Tuning an antibody against a Flavobacterium DNA-binding protein

The target is a DNA-binding protein from Flavobacterium, or possibly one domain of it: MTKQGKENKISYIAAIKQLLDPLYVQLERIDGKIKAQNLKASIKYFRNEDLKKIFGLSNNTIIKYRQSGILPYTKLGDIYLYDAAKIEKILIENGQ

The starting binder is an antibody Fv: VH: QITLKESGPTLVKPTQTLTLTCTVSGFSLTSSNVHWIRQPPGKALEWLGVIRWDDNKKYNAAFMSRLTITKDNSKNQVVLTMNNMDPVDTATYYCARLDFDILSLEYWGQGTLVTVSS VL: DIQMTQSPSSLSASVGDRVTITCKASQDGVLIIAWYQQKPGKAPKLLIYDIDKRATGVPDRFSGSGYGTDFTFTISSLQPEDIATYFCQQLKDGKMTFGQGTKLEIK

The two are predicted to dock like this:
């Protein structure tokens, strides 16, 4: 594993958080006691690059899995978002 | 062994609601997508809709207003409900499983003919 | 939604002939194409998946090809048992569309 700290290199949530940074910085600072488990579960998403890095999928495979209905996704503009818990379930349990 | 079997009424009167059950074996509905397809006698195959492993559903736009697909994972059953049946809906109805390795409908039920007439 | 225009609607050929059936998609971006054989009173049988791959147990005389919007199914040497209706099918965005079918007969 990387030593320094891409402990969060699969952190798709961190990328989204950076885009919404003003709000999330205030919430963390004001509350101080964010229930990270519940927040992570509610906003944890993969991007295409995460599917490549974590699951070894090619671009063409990802496209076919979206087109066939195997991979559930949400489209935000030109960006595809994949619920991490659902992706892990279907890819790991079916040996993809 | 993977099997699917359609069951339900074979005769329905116009305006009535059709309910068909697809009973599956040899695979889990929590890790599979099941499609419904129909075929009027002597005519083309017509896709109706799909229910995914995660309960998400998609329908053919031509049938969306009167078509519902549901499932019960513990009973291994997928249920098609189609309201307001008409004689033009007379067809053989199939359920089929999308094979995740080949991304195609390799496993089909035998089909059930539903006749809609007075 | 994507339409699949299949041609011809019917075809008569002799044993040993090369038979070609085509499907045209109404939109670009279709990557998943299958071809099915259906005999009277039976459920469709998958022959070709993913544009050009034969399903298990399908004889070598059956093949598929295509790119973009144009897809082709070929029987290299027609056999008597190949009399059936053939359908193409696309899969995109979790939805399917079948072609209108080609009824194949022996002369």
């Amino acid at each position: 594993m990387t030593k320094q700290g891409k402990e969060n290199k699969i952190s798709y949530i961190a990328a989204i958080k950076q885009l919404l940074d003003p709000l999330y910085v205030q919430l963390e600072r004001i509350d101080g006691k964010i229930k990270a488990q519940n927040l992570k579960a509610s906003i944890k998403y993969f991007r295409n690059e995460d599917l490549k890095k974590i699951f070894g999928l090619s671009n063409n495979t990802i496209i076919k899995y979206r087109q066939s209905g195997i991979l559930p996704y949400t489209k935000l503009g030109d960006i595809y978002l994949y619920d991490a818990a659902k992706i892990e379930k279907i890819l790991i349990e079916n040996g993809q | 062994q993977i099997t699917l079997k359609e069951s339900g009424p074979t005769l329905v009167k116009p305006t009535q609601t059709l309910t068909l059950t697809c009973t599956v074996s040899g695979f889990s509905l929590t890790s599979s997508n099941v499609h419904w397809i129909r075929q009027p006698p002597g005519k083309a195959l017509e896709w109706l809709g799909v229910i995914r492993w995660d309960d998400n559903k998609k329908y053919n736009a031509a049938f969306m207003s009167r078509l519902t697909i549901t499932k019960d994972n513990s009973k291994n059953q997928v249920v098609l409900t189609m309201n307001n049946m008409d004689p033009v809906d007379t067809a053989t109805y199939y359920c089929a499983r999308l094979d995740f390795d080949i991304l195609s409908l390799e496993y089909w039920g035998q089909g059930t003919l539903v006749t809609v007439s007075s | 939604d994507i339409q699949m225009t299949q041609s011809p609607s019917s075809l008569s050929a002799s044993v040993g002939d090369r038979v070609t059936i085509t499907c045209k998609a109404s939109q670009d971006g279709v990557l998943i194409i299958a071809w099915y054989q259906q005999k009277p009173g039976k459920a469709p049988k998958l022959l070709i998946y993913d544009i050009d791959k034969r399903a298990t147990g399908v004889p070598d005389r059956f093949s598929g090809s295509g790119y973009g919007t144009d897809f082709t199914f070929t029987i290299s040497s027609l056999q008597p048992e190949d009399i059936a209706t053939y359908f193409c099918q696309q899969l995109k965005d979790g939805k399917m569309t079948f072609g209108q079918g080609t009824k194949l007969e022996i002369k």

Binder residues are marked HC for the heavy chain and LC for the light chain, and are numbered sequentially along each rather than by an antibody scheme. The site on the target comprises a helical stretch from Ile63 to Ser68, a loop from Gly69 to Tyr73, and a helical face from Lys86 to Asn94. The LC meets the first helix, while the HC reaches across all three parts.

All structures and outcomes here come from computation, not from experiment. Each trial alters the working design, the best one so far, and is compared with it.

Trial 1. What happens with asparagine in place of HC Leu98, aspartate in place of LC Gly29 and glutamine in place of LC Leu31?

Prediction: The variant ranks far lower and is dropped. In the working design, HC Leu98 rests against target Ser68, LC Leu31 covers target Ile63, Lys64 and Gln67, and the LC Gly29 backbone hydrogen-bonds to that glutamine. The variant has no reliable placement. Polar groups are costlier to bury than leucines, which may contribute, but the three changes cannot be separated.

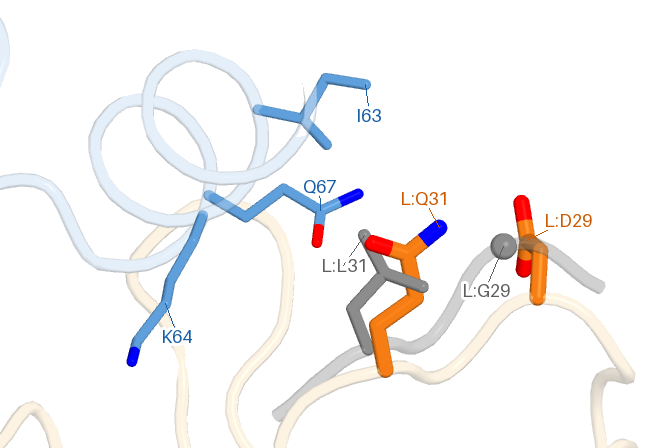
Glutamine for LC Leu31 and aspartate for LC Gly29, with old side chains gray, new ones orange, and target Ile63, Lys64 and Gln67 blue. In every panel, a dashed line is a polar contact in that particular model; the description keeps to bonds found in a majority of the models.

Trial 2. What about methionine in place of HC Leu103 and serine in place of LC Ile32?

Prediction: Computed binding goes down sharply, so neither change stays. Both original residues lie against target Lys64 and Ser68, with HC Leu103 also reaching target Ile70 and LC Ile32 reaching target Gln67. The new arrangement is uncertain, though small, polar serine plausibly leaves part of this helix uncovered.

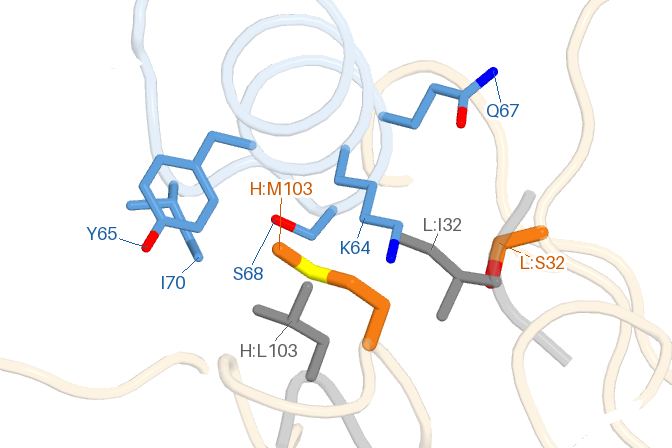
Methionine for HC Leu103 and serine for LC Ile32, with target Lys64, Gln67, Ser68 and Ile70.

Trial 3. How do leucine in place of HC Phe100 and serine in place of LC Gly29 fare?

Prediction: The pair badly underperforms in silico and is discarded. The HC Phe100 ring originally sits on target Ile70, and LC Gly29 bonds through its backbone to target Gln67. No dependable complex emerges. Leucine offers less surface than the ring, and serine allows less backbone freedom than glycine, so either could matter.

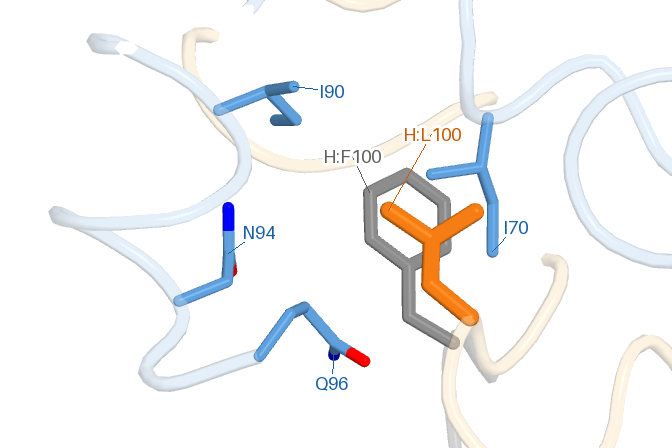
Leucine for HC Phe100, overlaid on the earlier pose, with target Ile70, Ile90 and Asn94.

Trial 4. What follows from leucine in place of HC Ile102 and asparagine in place of LC Leu91?

Prediction: The modelled interface deteriorates, and the working design stands. LC Asn91 keeps leucine's contact with target Ser68 and adds a hydrogen bond to its backbone, while the LC Leu31 backbone gains one to target Gln67. HC position 102 makes no steady contact either way, but neighbouring HC Leu103 loses target Ile70. The new bonds may not repay the lost nonpolar contact and the cost of taking an amide out of water.

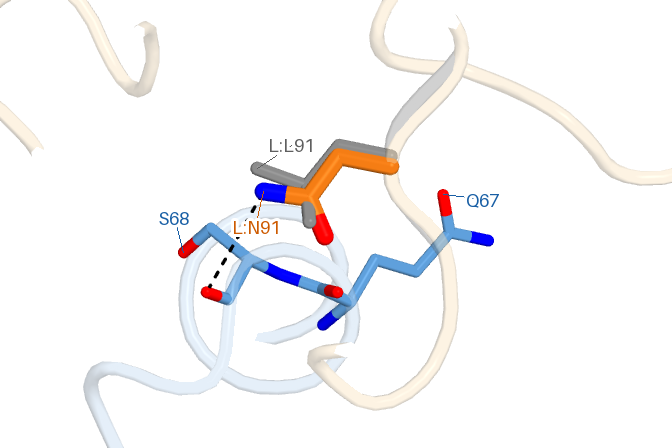
Asparagine for LC Leu91, with target Gln67 and Ser68.

Trial 5. What comes of phenylalanine in place of LC Asp50 and threonine in place of LC Lys92?

Prediction: Predicted binding is much weaker, and both changes are dropped. LC Asp50 normally forms a salt bridge with target Lys64, and LC Lys92 leans on target Gln67. The variant cannot be placed with confidence, but phenylalanine has no charge to offer a lysine, making the lost bridge a likely contributor.

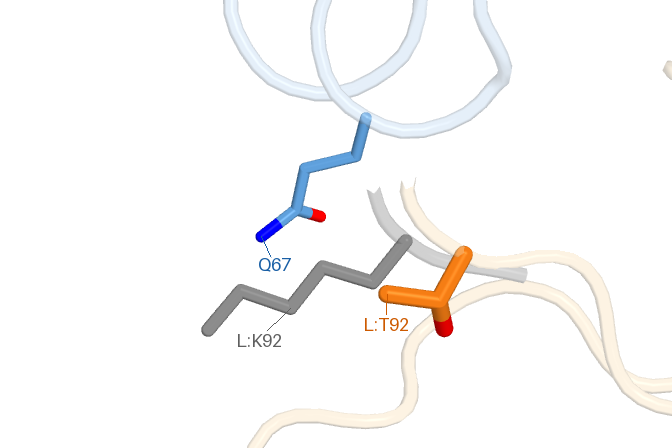
Threonine for LC Lys92, with target Gln67.

Trial 6. What if serine goes in place of both HC Trp53 and LC Leu91?

Prediction: The ranking is about the same, and the working design stays. HC Trp53 hydrogen-bonds to the target Ile70 backbone and spreads over target Pro72, Lys86 and Ile90, whereas serine only grazes Ile90. LC Ser91 merely brushes target Gln67 and Ser68, and LC Lys92 loses its Gln67 contact. Gains elsewhere may compensate: HC Asp54 settles against target Lys86, HC Phe100 reaches target Leu91, and the LC Leu31 backbone bonds to target Gln67.

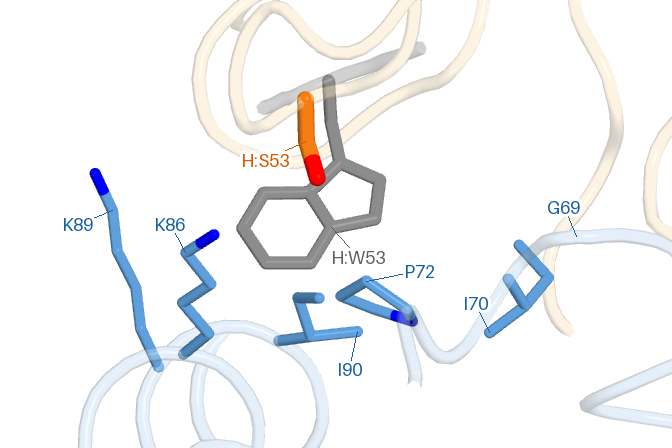
Serine for HC Trp53, with target Ile70, Pro72, Lys86 and Ile90.

Trial 7. What is the effect of lysine in place of HC Leu98 and serine in place of LC Asp50?

Prediction: This variant ranks far lower and is set aside. Its geometry is unresolved, but serine cannot maintain the salt bridge to target Lys64, and lysine brings a positive charge to where leucine met target Ser68. Both may be unfavorable beside a helix that presents a lysine of its own.

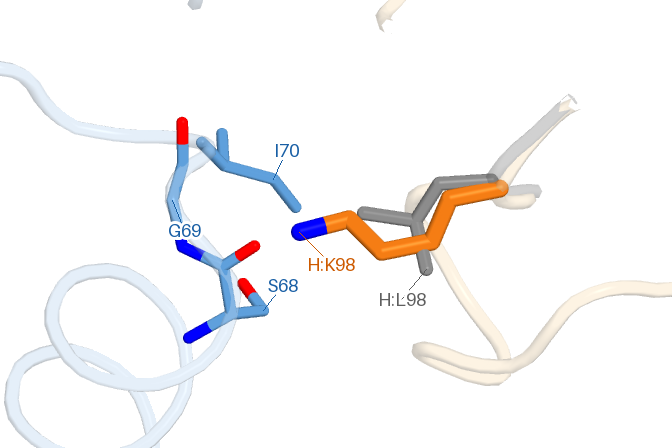
Lysine for HC Leu98, overlaid on the earlier pose, with target Ser68, Gly69 and Ile70.

Trial 8. How about tryptophan in place of HC Ser31, tyrosine in place of LC Lys92 and serine in place of LC Asp93?

Prediction: Computed binding is essentially unchanged, and nothing carries forward. Where HC Ser31 only skims target Ile90 and Asn94, tryptophan lies against both and against Lys89. The two LC positions keep their contacts with target Gln67, and LC Leu31 adds a backbone bond to it. However, HC Arg52 now sits near target Lys86, and repulsion between these like charges may offset the gains.

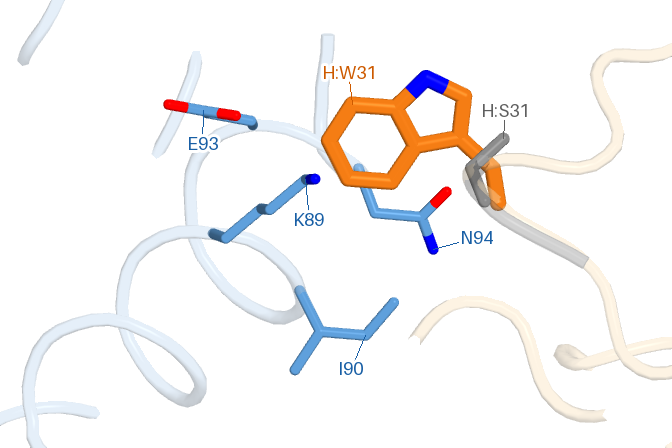
Tryptophan for HC Ser31, the old binder overlaid on the new pose, with target Lys89, Ile90 and Asn94.

Trial 9. What does tyrosine do in place of both HC Trp53 and HC Leu103?

Prediction: Predicted binding is weaker, so the pair is dropped. HC Tyr53 preserves the bond to the target Ile70 backbone and the contacts with Pro72 and Ile90, but leaves target Lys86, which HC Asp54 now presses against. HC Tyr103 keeps leucine's partners and adds target Tyr65. These contacts do not explain the decline.

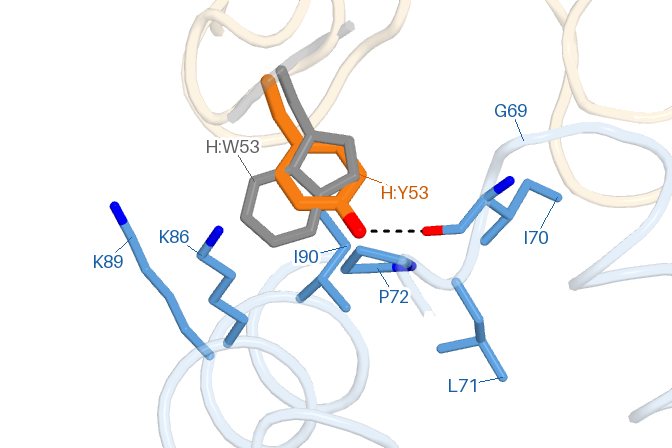
Tyrosine for HC Trp53, with target Ile70, Pro72, Lys86 and Ile90.

Trial 10. What happens with serine in place of HC Arg52, asparagine in place of HC Trp53 and valine in place of HC Leu98?

Prediction: The variant performs about equally in silico and is not adopted. HC Ser52 gives up target Pro72 and hardly reaches Gly69, while HC Val98 trades target Ser68 for a glancing touch on Ile70. HC Asn53 still bonds to the target Ile70 backbone and meets Ile90. Neighbours may take up the slack, as HC Asp54 gains target Pro72 and HC Phe100 gains target Leu91.

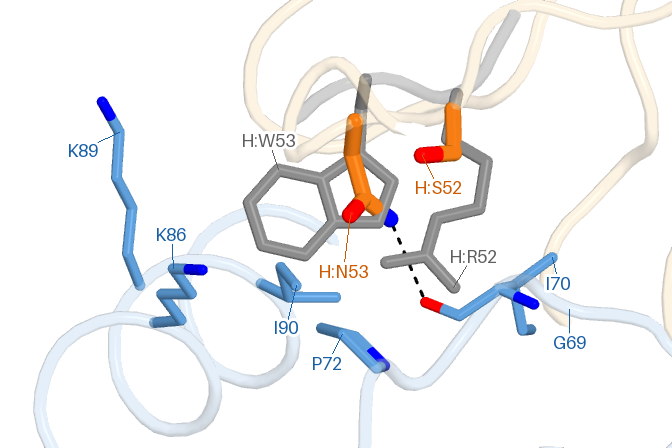
Asparagine for HC Trp53 and serine for HC Arg52, with target Gly69, Ile70, Pro72 and Ile90.

Trial 11. How do arginine in place of HC Leu103 and serine in place of LC Leu91 fare?

Prediction: The modelled interface deteriorates severely, and neither change is kept. Both leucines originally touch target Ser68, with HC Leu103 also against target Lys64 and Ile70. No trustworthy arrangement replaces this. Since the same serine is tolerated in trial 6, suspicion falls on arginine, which would bring positive charge close to target Lys64.

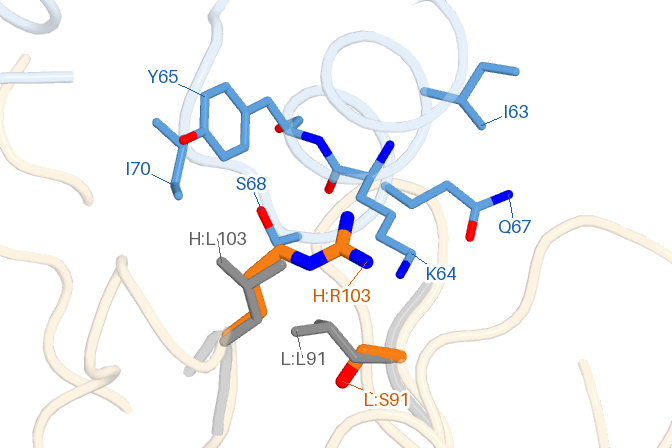
Arginine for HC Leu103 and serine for LC Leu91, overlaid on the earlier pose, with target Lys64, Ser68 and Ile70.

Trial 12. What about valine in place of HC Trp53 and tryptophan in place of HC Asp54?

Prediction: Computed binding goes down steeply, leaving the working design in place. The new contacts are uncertain, but valine's side chain cannot hydrogen-bond to the target Ile70 backbone, and tryptophan cannot form a salt bridge with target Lys86. HC Asp54 gains contacts in the earlier trials that replace HC Trp53, so removing both may leave nothing to compensate.

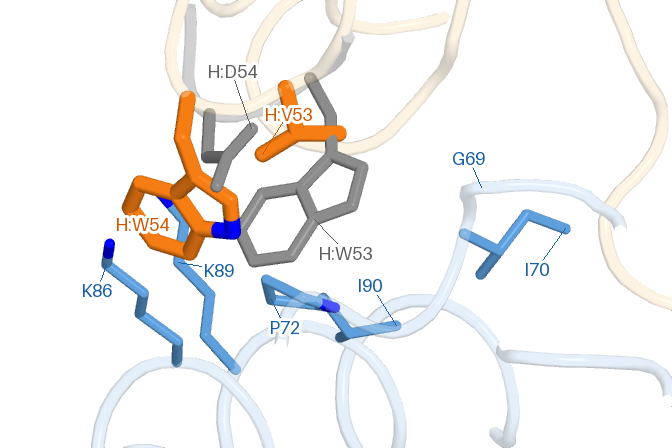
Valine for HC Trp53 and tryptophan for HC Asp54, with target Ile70, Pro72 and Lys86.

Trial 13. What comes of histidine in place of HC Phe100 and glycine in place of LC Asp50?

Prediction: The variant ranks far lower and is discarded. It finds no convincing position on the target. Histidine is a more polar partner for target Ile70 than phenylalanine, and glycine removes the bridge to target Lys64. Three different replacements of LC Asp50 now coincide with large losses, which suggests its charge matters, although none is tested alone.

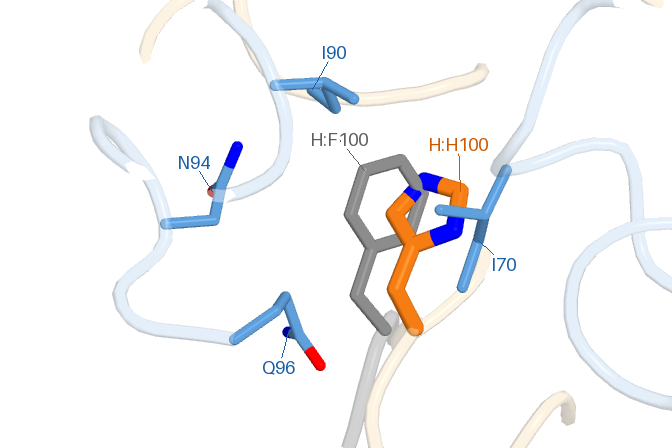
Histidine for HC Phe100, overlaid on the earlier pose, with target Ile70, Ile90 and Asn94.

Trial 14. What follows from leucine in place of HC Trp53 and serine in place of LC Leu91?

Prediction: The pair underperforms in silico and is dropped. The model leaves open what becomes of the old contacts, HC Trp53 around target Ile70 and Pro72 and LC Leu91 on target Ser68. Only HC position 53 differs from trial 6, so leucine does worse there than serine in this background. Perhaps a spot facing the target's backbone prefers a side chain capable of hydrogen bonding.

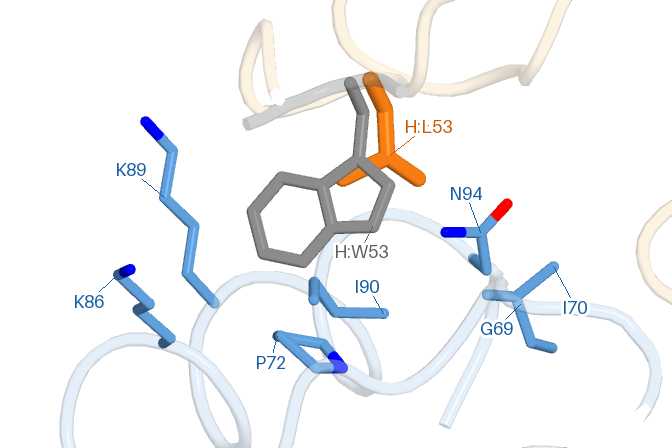
Leucine for HC Trp53, with target Ile70, Pro72, Lys86 and Ile90.

Trial 15. How about phenylalanine in place of HC Ser31 and serine in place of LC Lys92?

Prediction: Predicted binding is stronger, and both changes enter the working design. HC Ser31 scarcely reaches the second helix, whereas phenylalanine lies along target Lys89, Glu93 and Asn94. Though polar at their tips, such residues have carbon stems on which a ring can rest. LC Ser92 turns a simple contact with target Gln67 into a hydrogen bond. Either change could supply the gain, and trial 8 shows that a ring at HC position 31 is no guarantee.

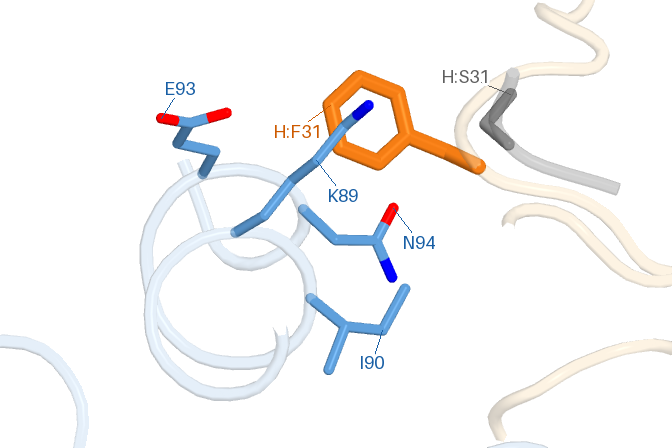
Phenylalanine for HC Ser31, with target Lys89, Ile90, Glu93 and Asn94.

Trial 16. What is the effect of histidine in place of HC Arg52, leucine in place of HC Ile102 and isoleucine in place of LC Met96?

Prediction: The variant ranks higher and becomes the working design. HC His52 touches target Gly69 just as arginine does, the other two positions make no steady contact before or after, and HC Leu103 loses target Ser68 and Ile70. The contacts therefore do not explain the gain. One possibility is that mostly neutral histidine is better suited to the neighbourhood of target Lys86.

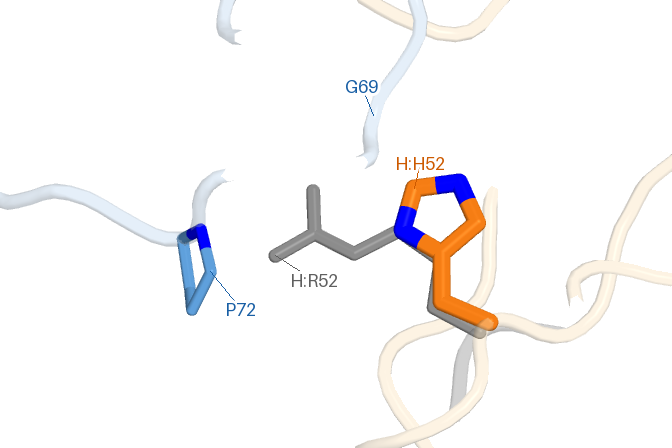
Histidine for HC Arg52, with target Gly69 and Pro72.

Trial 17. What happens with histidine in place of HC Asn33 and alanine in place of HC Glu106?

Prediction: The modelled interface improves, and both changes carry forward. HC His33 keeps asparagine's hydrogen bond to the target Gly69 backbone, adds one to the Ser68 backbone and rests against Gly69. Glycine's lack of a side chain plausibly lets the ring come close. Meanwhile, LC Ile32 loses target Ser68. HC position 106 has no steady contact in either form, so histidine is the likelier cause, though it is not isolated.

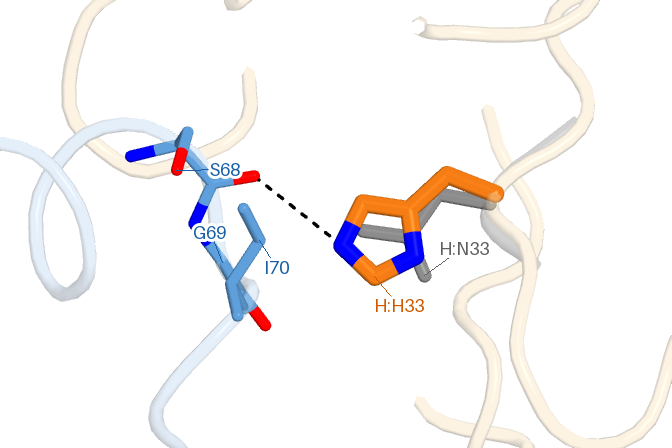
Histidine for HC Asn33, with target Ser68, Gly69 and Ile70.

Trial 18. What about isoleucine in place of HC Leu103 and aspartate in place of LC Gly94?

Prediction: Computed binding goes down a long way, and neither change is kept. HC Ile103 still meets target Lys64 and Tyr65, and LC Asp94 retains the backbone-to-backbone bond with target Gln67, so the contacts offer no explanation. Strain from replacing a flexible glycine, or from isoleucine's branching near the backbone, is only a guess.

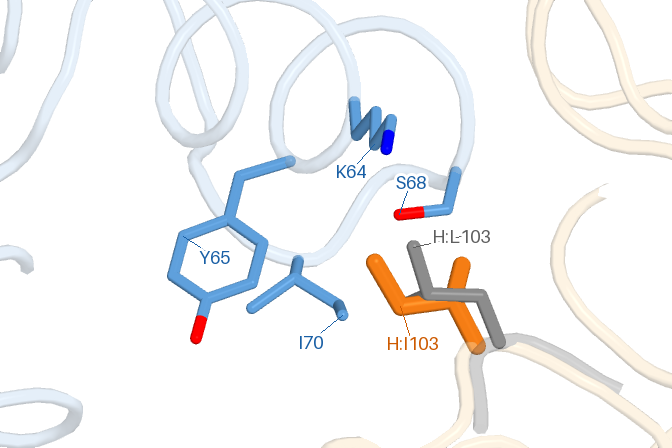
Isoleucine for HC Leu103, with target Lys64, Tyr65, Ser68 and Ile70.

The best design overall comes from trial 17 and carries HC Phe31, His33, His52, Leu102 and Ala106, with LC Ser92 and Ile96. It ranks far higher than the start, and its interface is predicted with moderate confidence.

Its sequence is: VH: QITLKESGPTLVKPTQTLTLTCTVSGFSLTFSHVHWIRQPPGKALEWLGVIHWDDNKKYNAAFMSRLTITKDNSKNQVVLTMNNMDPVDTATYYCARLDFDLLSLAYWGQGTLVTVSS VL: DIQMTQSPSSLSASVGDRVTITCKASQDGVLIIAWYQQKPGKAPKLLIYDIDKRATGVPDRFSGSGYGTDFTFTISSLQPEDIATYFCQQLSDGKITFGQGTKLEIK

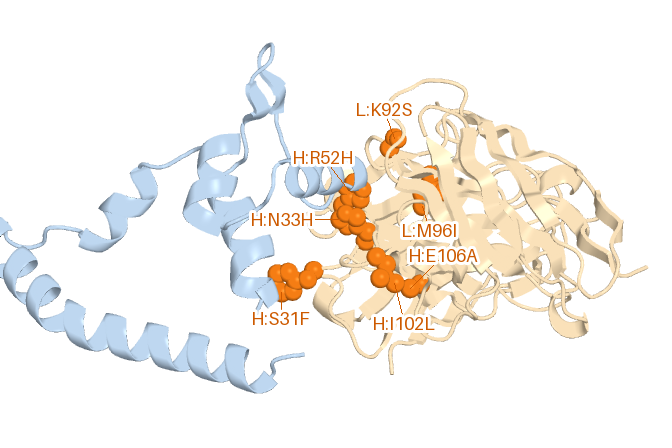
The whole final complex, target pale blue and binder pale orange, with side chains that differ from the start as orange spheres.

So what does this target want? The predictions favor an acidic partner for a lysine on each helix: LC Asp50 for target Lys64 and HC Asp54 for target Lys86. Along the first helix, they favor nonpolar cover from LC Leu31, Ile32 and Leu91 and HC Leu103, with backbone bonds from LC Asp93 and Gly94 to target Gln67.

Around the target loop, they favor rings that can also hydrogen-bond to exposed backbone, as HC His33 and Trp53 do, although small polar residues at HC position 53 are tolerated in some combinations. HC His52 on target Gly69, HC Phe100 on target Ile70 and HC Phe31 along the second helix complete the surface.

The predictions disfavor variants that remove either salt bridge, put positive charge at HC position 98 or 103, place an aliphatic residue at HC position 53, or replace HC Phe100, HC Leu103, LC Gly29 or LC Gly94. Because every trial combines changes, these are patterns across variants rather than established effects of single residues.